Mutation trials on a minibinder against an HTH arsR-type domain-containing protein

The target was an HTH arsR-type domain-containing protein from Actinomycetes.

Target sequence: MAATQQYVYPDRDEIRIEAVLAALADPVRLDMVRQLADAGSEISCSGFDVAVTKSTLTHHLRTLREAGIIMGRQQGTARYNSLRRNDLDELFPGLLQGVLAARR

Starting binder sequence: RLRRLSDDPELRRLDDEIKERFKERSATDPSFRDAYDAAETDEEIVAVNYAFFLEEAGGDRERADRLMRIALLELREYDPELAERRAEAYAALV

Co-folded model of the target and the binder:
Amino acid sequence: MAATQQYVYPDRDEIRIEAVLAALADPVRLDMVRQLADAGSEISCSGFDVAVTKSTLTHHLRTLREAGIIMGRQQGTARYNSLRRNDLDELFPGLLQGVLAARR
Amino acid sequence: RLRRLSDDPELRRLDDEIKERFKERSATDPSFRDAYDAAETDEEIVAVNYAFFLEEAGGDRERADRLMRIALLELREYDPELAERRAEAYAALV
Repeated sequence: MAATQQYVYPDRDEIRIEAVLAALADPVRLDMVRQLADAGSEISCSGFDVAVTKSTLTHHLRTLREAGIIMGRQQGTARYNSLRRNDLDELFPGLLQGVLAARR
Repeated sequence: RLRRLSDDPELRRLDDEIKERFKERSATDPSFRDAYDAAETDEEIVAVNYAFFLEEAGGDRERADRLMRIALLELREYDPELAERRAEAYAALV
């Protein structure tokens, strides 16, 4: 059960556009989303190529998770992050595509 | 004593240098990656950060403490409440 990870994140029906936009309005979080999209698969915390400390990375991951942009999967002692792409594409057609295409 | 990371170019330079060392270590050391990825609680996250800083400081506690305080200043610019919780965990560690 995903809730056993003890993180709070919205069900599909609870994702709000203003929360998604707010979470994407940071250059580090935007880069993390691009990395997830480019990988096409999940990424562990240490797998992100970002110039922030572990303390700050966990803040960014929580922000993305609580907005409904990513979800986590526990495997062993590590948590792997993946993009909730199907949910976002269904709820907000074209949004993620536009964000990913604006590679500046 | 320090106001904000963004207000002090020397602190930002030190912060950038340690982050590049972190990236290099993450790319080349599986057991470091495993420990980093396993940390989830405030206490665990602070402990793994401090262990890395102490290692990079060659065991020099005063330098490691400085690096840890810089990391907490960075977090405070994003999330002051979380930074306060992490600062409390750090104080309990040392």

All structures and binding changes described here came from a prediction model, and none was measured in the lab.

Trial 1. Mutating binder Lys19 to Phe and Tyr36 to Gln gave a variant that scored below the starting design, which remained the incumbent. Lys19, in helix 1, had hydrogen-bonded to the backbone of target Ala51 and lain against Ala51 and Val52. Tyr36, in helix 2, had rested on target Cys45, Ser46 and Lys54. The model could not place the variant reliably. Losing either the lysine's hydrogen-bond donor or the tyrosine's broad ring could have been responsible.

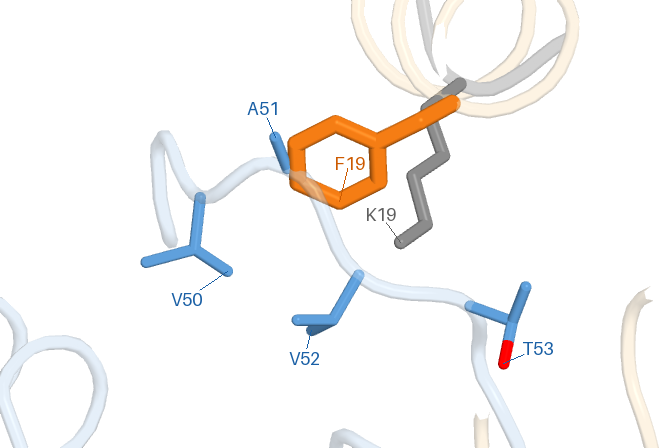
Lys19 to Phe, laid onto the earlier pose near target Ala51 and Val52, with the old side chain gray, the new one orange and target residues blue. Only one of the repeated predictions is pictured each time, with dashes for its possible hydrogen bonds; only those that persist from model to model count as bonds in the text.

Trial 2. Glu74 to Lys, in binder helix 4, was disfavored by the calculation. The glutamate had hydrogen-bonded to target Thr53, including its backbone, and to Thr56. No dependable pose emerged for the variant. Lysine reverses the charge and cannot accept hydrogen bonds through its side chain, which probably made it a poor partner for these threonines.

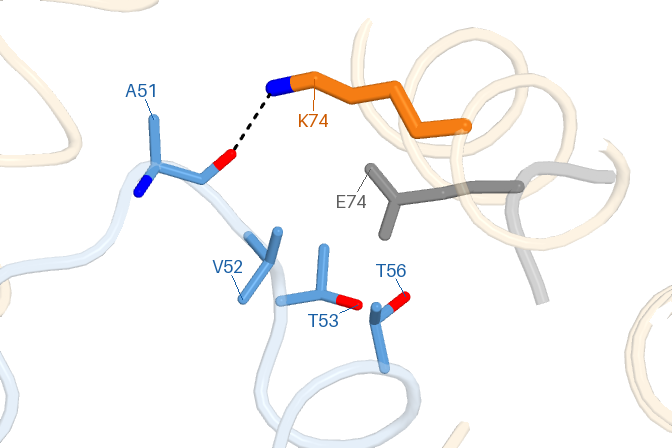
Glu74 to Lys, with target Thr53 and Thr56.

Trial 3. With Ser26 to Leu in helix 1 and Arg86 to Lys in helix 5, the binder was more likely to bind, by the model, and became the incumbent. Position 26 only grazed target Ser46 with either side chain. Arg86 had hydrogen-bonded to target Thr58 and the Ser55 backbone, whereas Lys86 simply leaned on Ser55.

Elsewhere, binder Lys23 settled against target Asp49, Val50 and Ala51, while binder Lys19 left target Val52 and binder Glu74 lost its hydrogen bonds to target Thr53. The gain may have come from this resettling, since the mutated residues themselves offered no clear explanation.

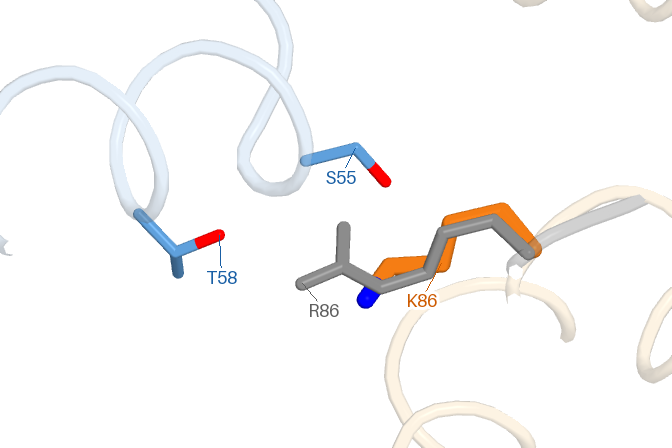
Arg86 to Lys, with target Ser55 and Thr58.

Trial 4. Ile45 to Leu together with Asp79 to Thr scored far below the incumbent. Binder Ile45, in helix 3, had sat against target Lys54 and Ser55. Asp79, in the loop after helix 4, had made a hydrogen bond to target His59 and a salt bridge with Arg62. The variant's placement was uncertain. Threonine lacks the charge for that bridge and leucine branches differently from isoleucine, but the two effects were not separated.

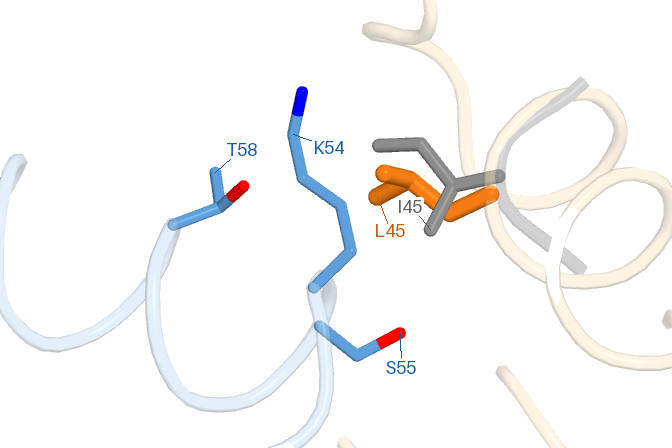
Ile45 to Leu, with target Lys54, Ser55 and Thr58.

Trial 5. The reversion of binder Leu26 to Ser was strongly disfavored and left the model without a trustworthy complex. Leu26 had only brushed target Ser46, so direct contacts did not explain the drop. Because Lys86 was still present, the result implied that the gain in trial 3 depended on the leucine, perhaps through steadying the binder's own fold.

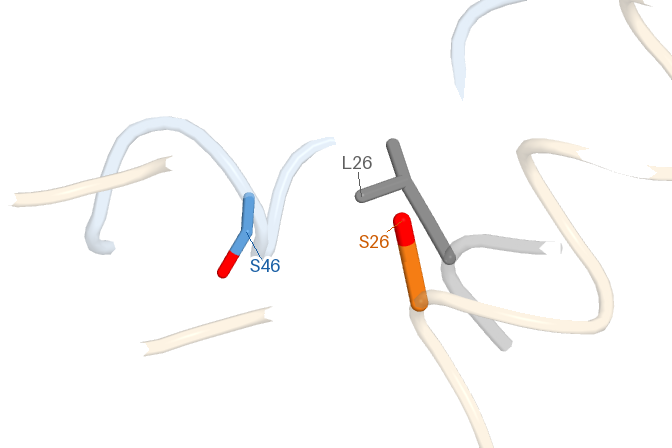
Leu26 to Ser, with target Ser46.

Trial 6. Glu20 to Tyr with Leu75 to Glu was far inferior by the score. Binder Glu20, in helix 1, had been at the fringe of target Ala51, while Leu75, in helix 4, had lain against target Ser55. No reliable pose was found. A charge in place of a packed leucine could be costly to bury, although the new tyrosine may also have contributed.

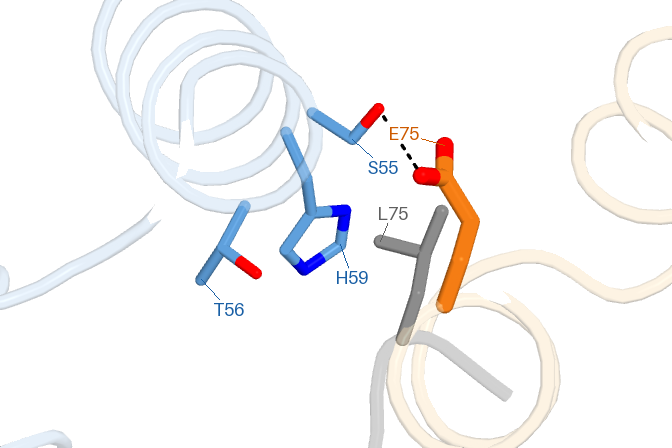
Leu75 to Glu, with target Ser55, Thr56 and His59.

Trial 7. Lys19 to Ile combined with Ile45 to Asn made the binder less likely to bind, by the model. The lysine had rested on target Ala51, and the isoleucine on target Lys54 and Ser55. The variant could not be positioned with confidence. Asparagine offers less nonpolar surface at position 45 and isoleucine less reach at position 19, so either might have hurt.

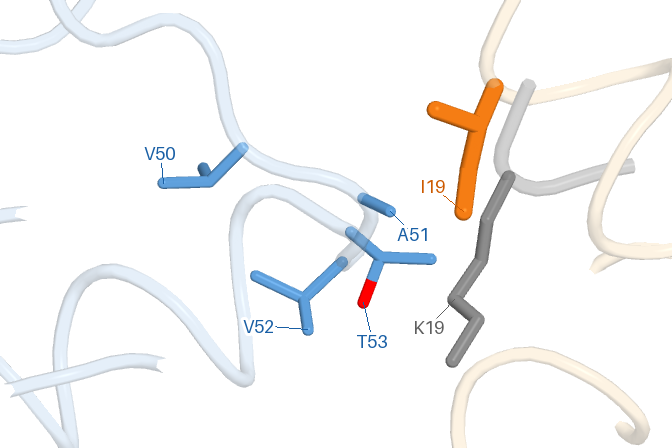
Lys19 to Ile, with target Val50, Ala51, Val52 and Thr53.

Trial 8. Arg33 to Leu, paired with Leu75 to Glu, scored far below the incumbent. Binder Arg33, in helix 2, had touched target Ser46, and Leu75 had touched target Ser55. Again the complex was poorly defined. Two large drops sharing Glu75 suggested that an acid was unwelcome there, though it was never tried alone.

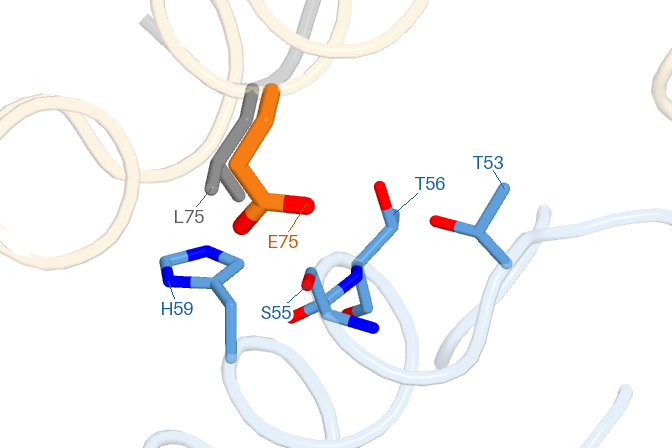
Leu75 to Glu, laid onto the earlier pose near target Ser55, Thr56 and His59.

Trial 9. Binder Lys19 to Arg scored about level with the incumbent and was not kept. The arginine preserved the packing against target Ala51 and added a hydrogen bond to its backbone. The two long, basic side chains appeared interchangeable here, and the extra bond brought no evident benefit.

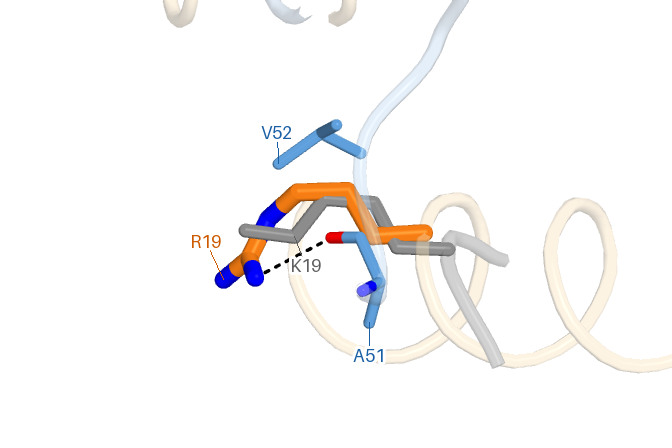
Lys19 to Arg, with target Ala51 and Val52.

Trial 10. Glu40 to Pro and Lys86 to Glu together left the score essentially unchanged, and the incumbent stayed. In the loop after binder helix 2, Pro40 gave up the glutamate's salt bridge with target Arg79, and binder Ala39 lost its backbone hydrogen bond to target Lys54. Glu86 stayed against target Ser55 and gained a hydrogen bond to it. Either these interactions mattered little or the gains and losses cancelled.

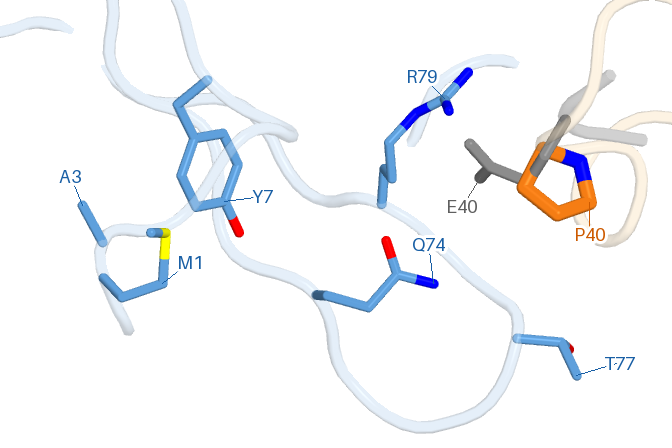
Glu40 to Pro, with target Gln74, Thr77 and Arg79.

Trial 11. The calculation strongly disfavored Lys23 to Gln with Tyr78 to Phe. Binder Lys23, in helix 1, had stretched along target Asp49, Val50 and Ala51, forming a salt bridge with Asp49. Tyr78, in helix 4, had covered target Thr56, His59 and His60. The variant had no settled pose. It lacked both the lysine's charge and the tyrosine's hydroxyl, and the trial could not show which mattered.

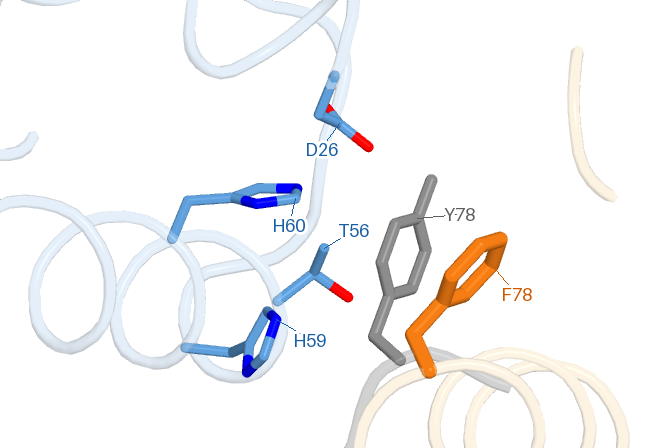
Tyr78 to Phe, laid onto the earlier pose near target Thr56, His59 and His60.

Trial 12. Binder Tyr78 to Leu scored above the incumbent and replaced it. Leucine kept the contacts with target His59 and His60 but no longer reached Thr56. Binder Asp37 came to rest on target Ala78, and binder Glu40 lost its bridge to target Arg79. A smaller nonpolar group may have fitted the histidines more comfortably. The hydroxyl was evidently dispensable, which cast suspicion on Gln23 in trial 11.

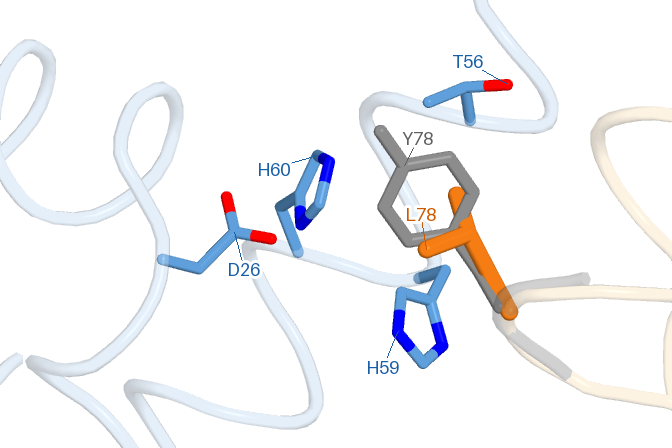
Tyr78 to Leu, with target Thr56, His59 and His60.

Trial 13. Lys19 to Ile, this time alone, was inferior by the score. Isoleucine still lay against target Ala51, while binder Asp37 lost touch with target Ala78. These small differences did not clearly account for the result. Taken with the neutral arginine mutation, it suggested that binder position 19 preferred a long, basic side chain.

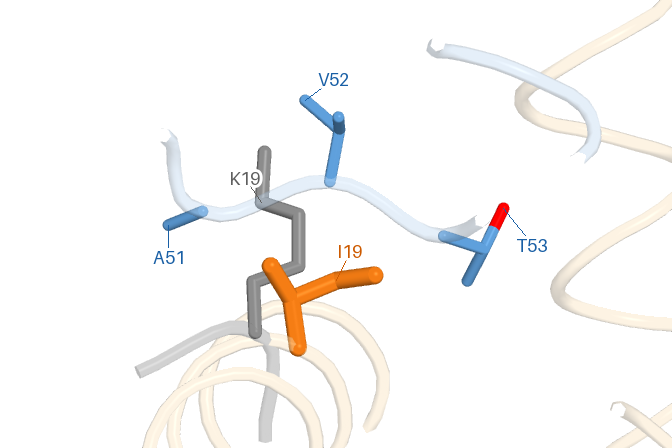
Lys19 to Ile, with target Ala51, Val52 and Thr53.

Trial 14. With Leu78 to Ser and Asp79 to Val, the binder was much less likely to bind, by the model. Leu78 had lain against target His59 and His60, and Asp79 had hydrogen-bonded to His59. The predicted placement became unreliable. Serine offers little packing surface and valine has no polar side-chain atoms, so the pair probably undid both kinds of contact with His59.

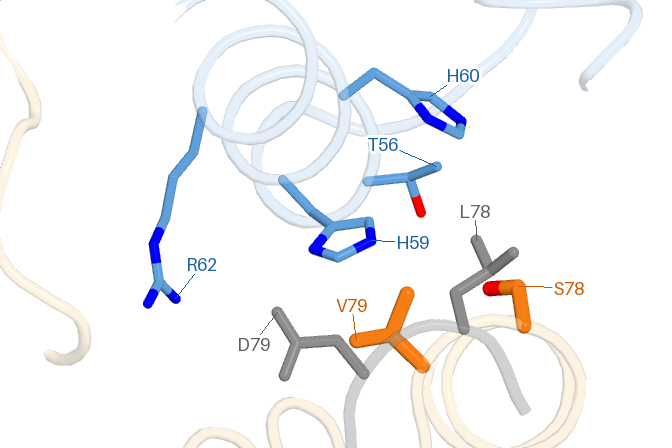
Leu78 to Ser and Asp79 to Val, with target His59, His60 and Arg62.

Trial 15. Asn49 to Asp, in binder helix 3, was strongly favored by the calculation and was carried forward. The asparagine had hydrogen-bonded to target Ser55. Aspartate kept that bond, added bonds to the backbone of target Lys54 and Ser55, and nestled against Thr53 and Lys54. Binder Glu40 regained its bridge to target Arg79, while binder Leu75 drew away from target Ser55.

Target Lys54 and Ser55 begin a helix, where backbone NH groups lack partners and carry partial positive charge. A carboxylate suits such a site better than an amide does, which plausibly explained the large gain.

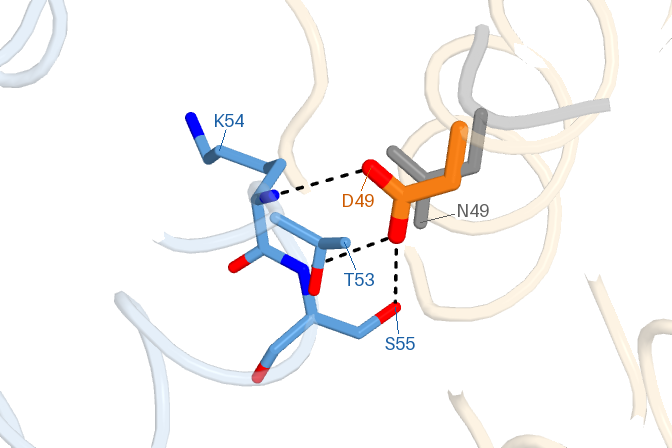
Asn49 to Asp, with target Thr53, Lys54 and Ser55.

Trial 16. Ala27 to Lys with Lys86 to Leu was superior by the score and became the incumbent. In binder helix 1, Ala27 had made no lasting target contact, but Lys27 formed a salt bridge with target Asp49. Leu86 rested on target Ser55 as the lysine had. Binder Leu75 returned to target Ser55, and binder Leu82 gained contact with target Thr58. The new charge pair, the more nonpolar packing, or both could have helped.

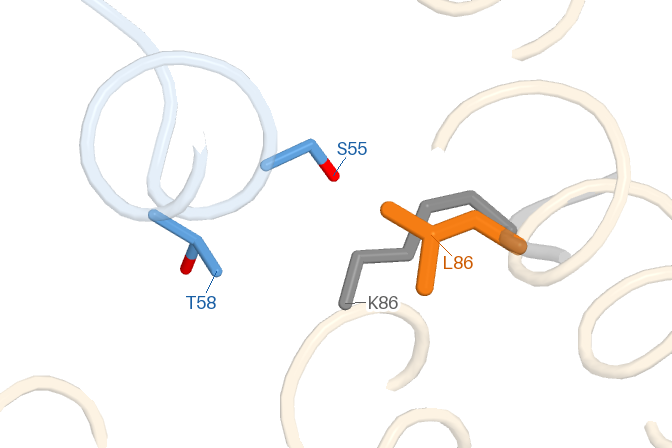
Lys86 to Leu, with target Ser55 and Thr58.

Trial 17. Phe22 to Tyr in helix 1 and Val48 to Asp in helix 3 scored below the incumbent. Either ring at binder position 22 lay against target Thr53, and position 48 stayed at the margin of target Lys54, forming no salt bridge. Binder Asp49 lost its packing against target Thr53. The added polar groups may have disturbed its surroundings, but neither mutation was isolated.

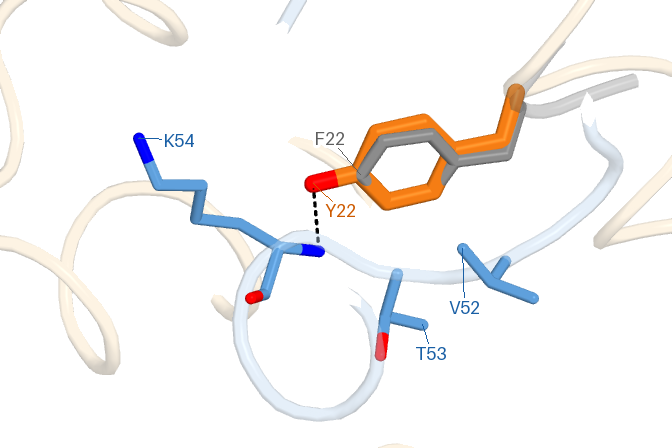
Phe22 to Tyr, with target Val52, Thr53 and Lys54.

Trial 18. Asp37 to Asn, in binder helix 2, was neither favored nor disfavored and was not adopted. Asparagine retained the hydrogen bonds to target Ser46 and the backbone of Cys45 and Ser46, but lost the bond to Ser44 and the contact with Ala78. Hydrogen bonding seemed to matter more than charge here.

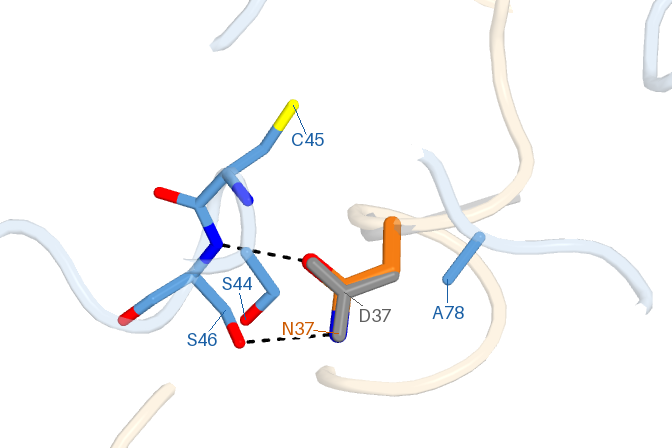
Asp37 to Asn, with target Ser44, Cys45, Ser46 and Ala78.

The best design was the incumbent from trial 16, which scored far above the start and had a confidently predicted interface. It carried Ser26 to Leu, Ala27 to Lys, Asn49 to Asp, Tyr78 to Leu and Arg86 to Leu.

Final binder sequence: RLRRLSDDPELRRLDDEIKERFKERLKTDPSFRDAYDAAETDEEIVAVDYAFFLEEAGGDRERADRLMRIALLELRELDPELAERLAEAYAALV

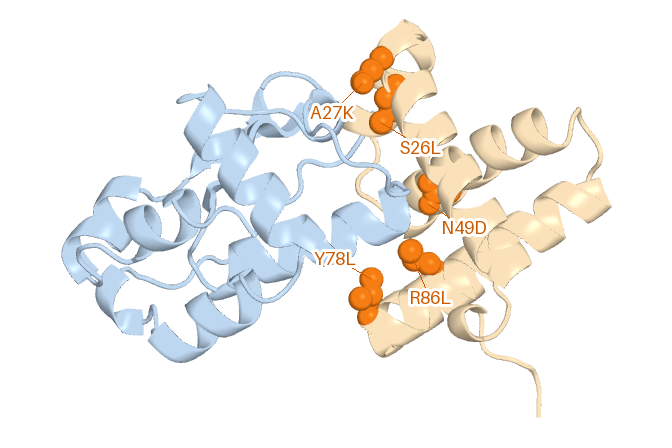
The final complex, with the target pale blue, the binder pale orange and side chains that differ from the start as orange spheres.

Most clearly, the predictions favored an aspartate at binder position 49, accepting hydrogen bonds from the helix start at target Lys54 and Ser55. Around it, the best design placed nonpolar binder side chains, Phe22, Ile45, Leu75, Leu82 and Leu86, against target residues from Thr53 to His59. At target His59, the calculation preferred leucine to tyrosine at binder position 78, beside an Asp79 that also paired with target Arg62.

Along the target loop from Asp49 to Ala51, the favored designs offered long, basic side chains: Lys or Arg at binder position 19, and Lys at 23 and 27. Near target Cys45 and Ser46, they kept the ring of binder Tyr36, with either Asp or Asn serving at 37. Binder Leu26 was preferred despite its minimal target contact.

The single mutations argued against Ile19, Ser26 and Lys74 in the binder. Paired mutations, less decisively, argued against polar replacements at binder positions 45, 48, 75 and 78, and against removing Tyr36 or the charges of Lys23 and Asp79.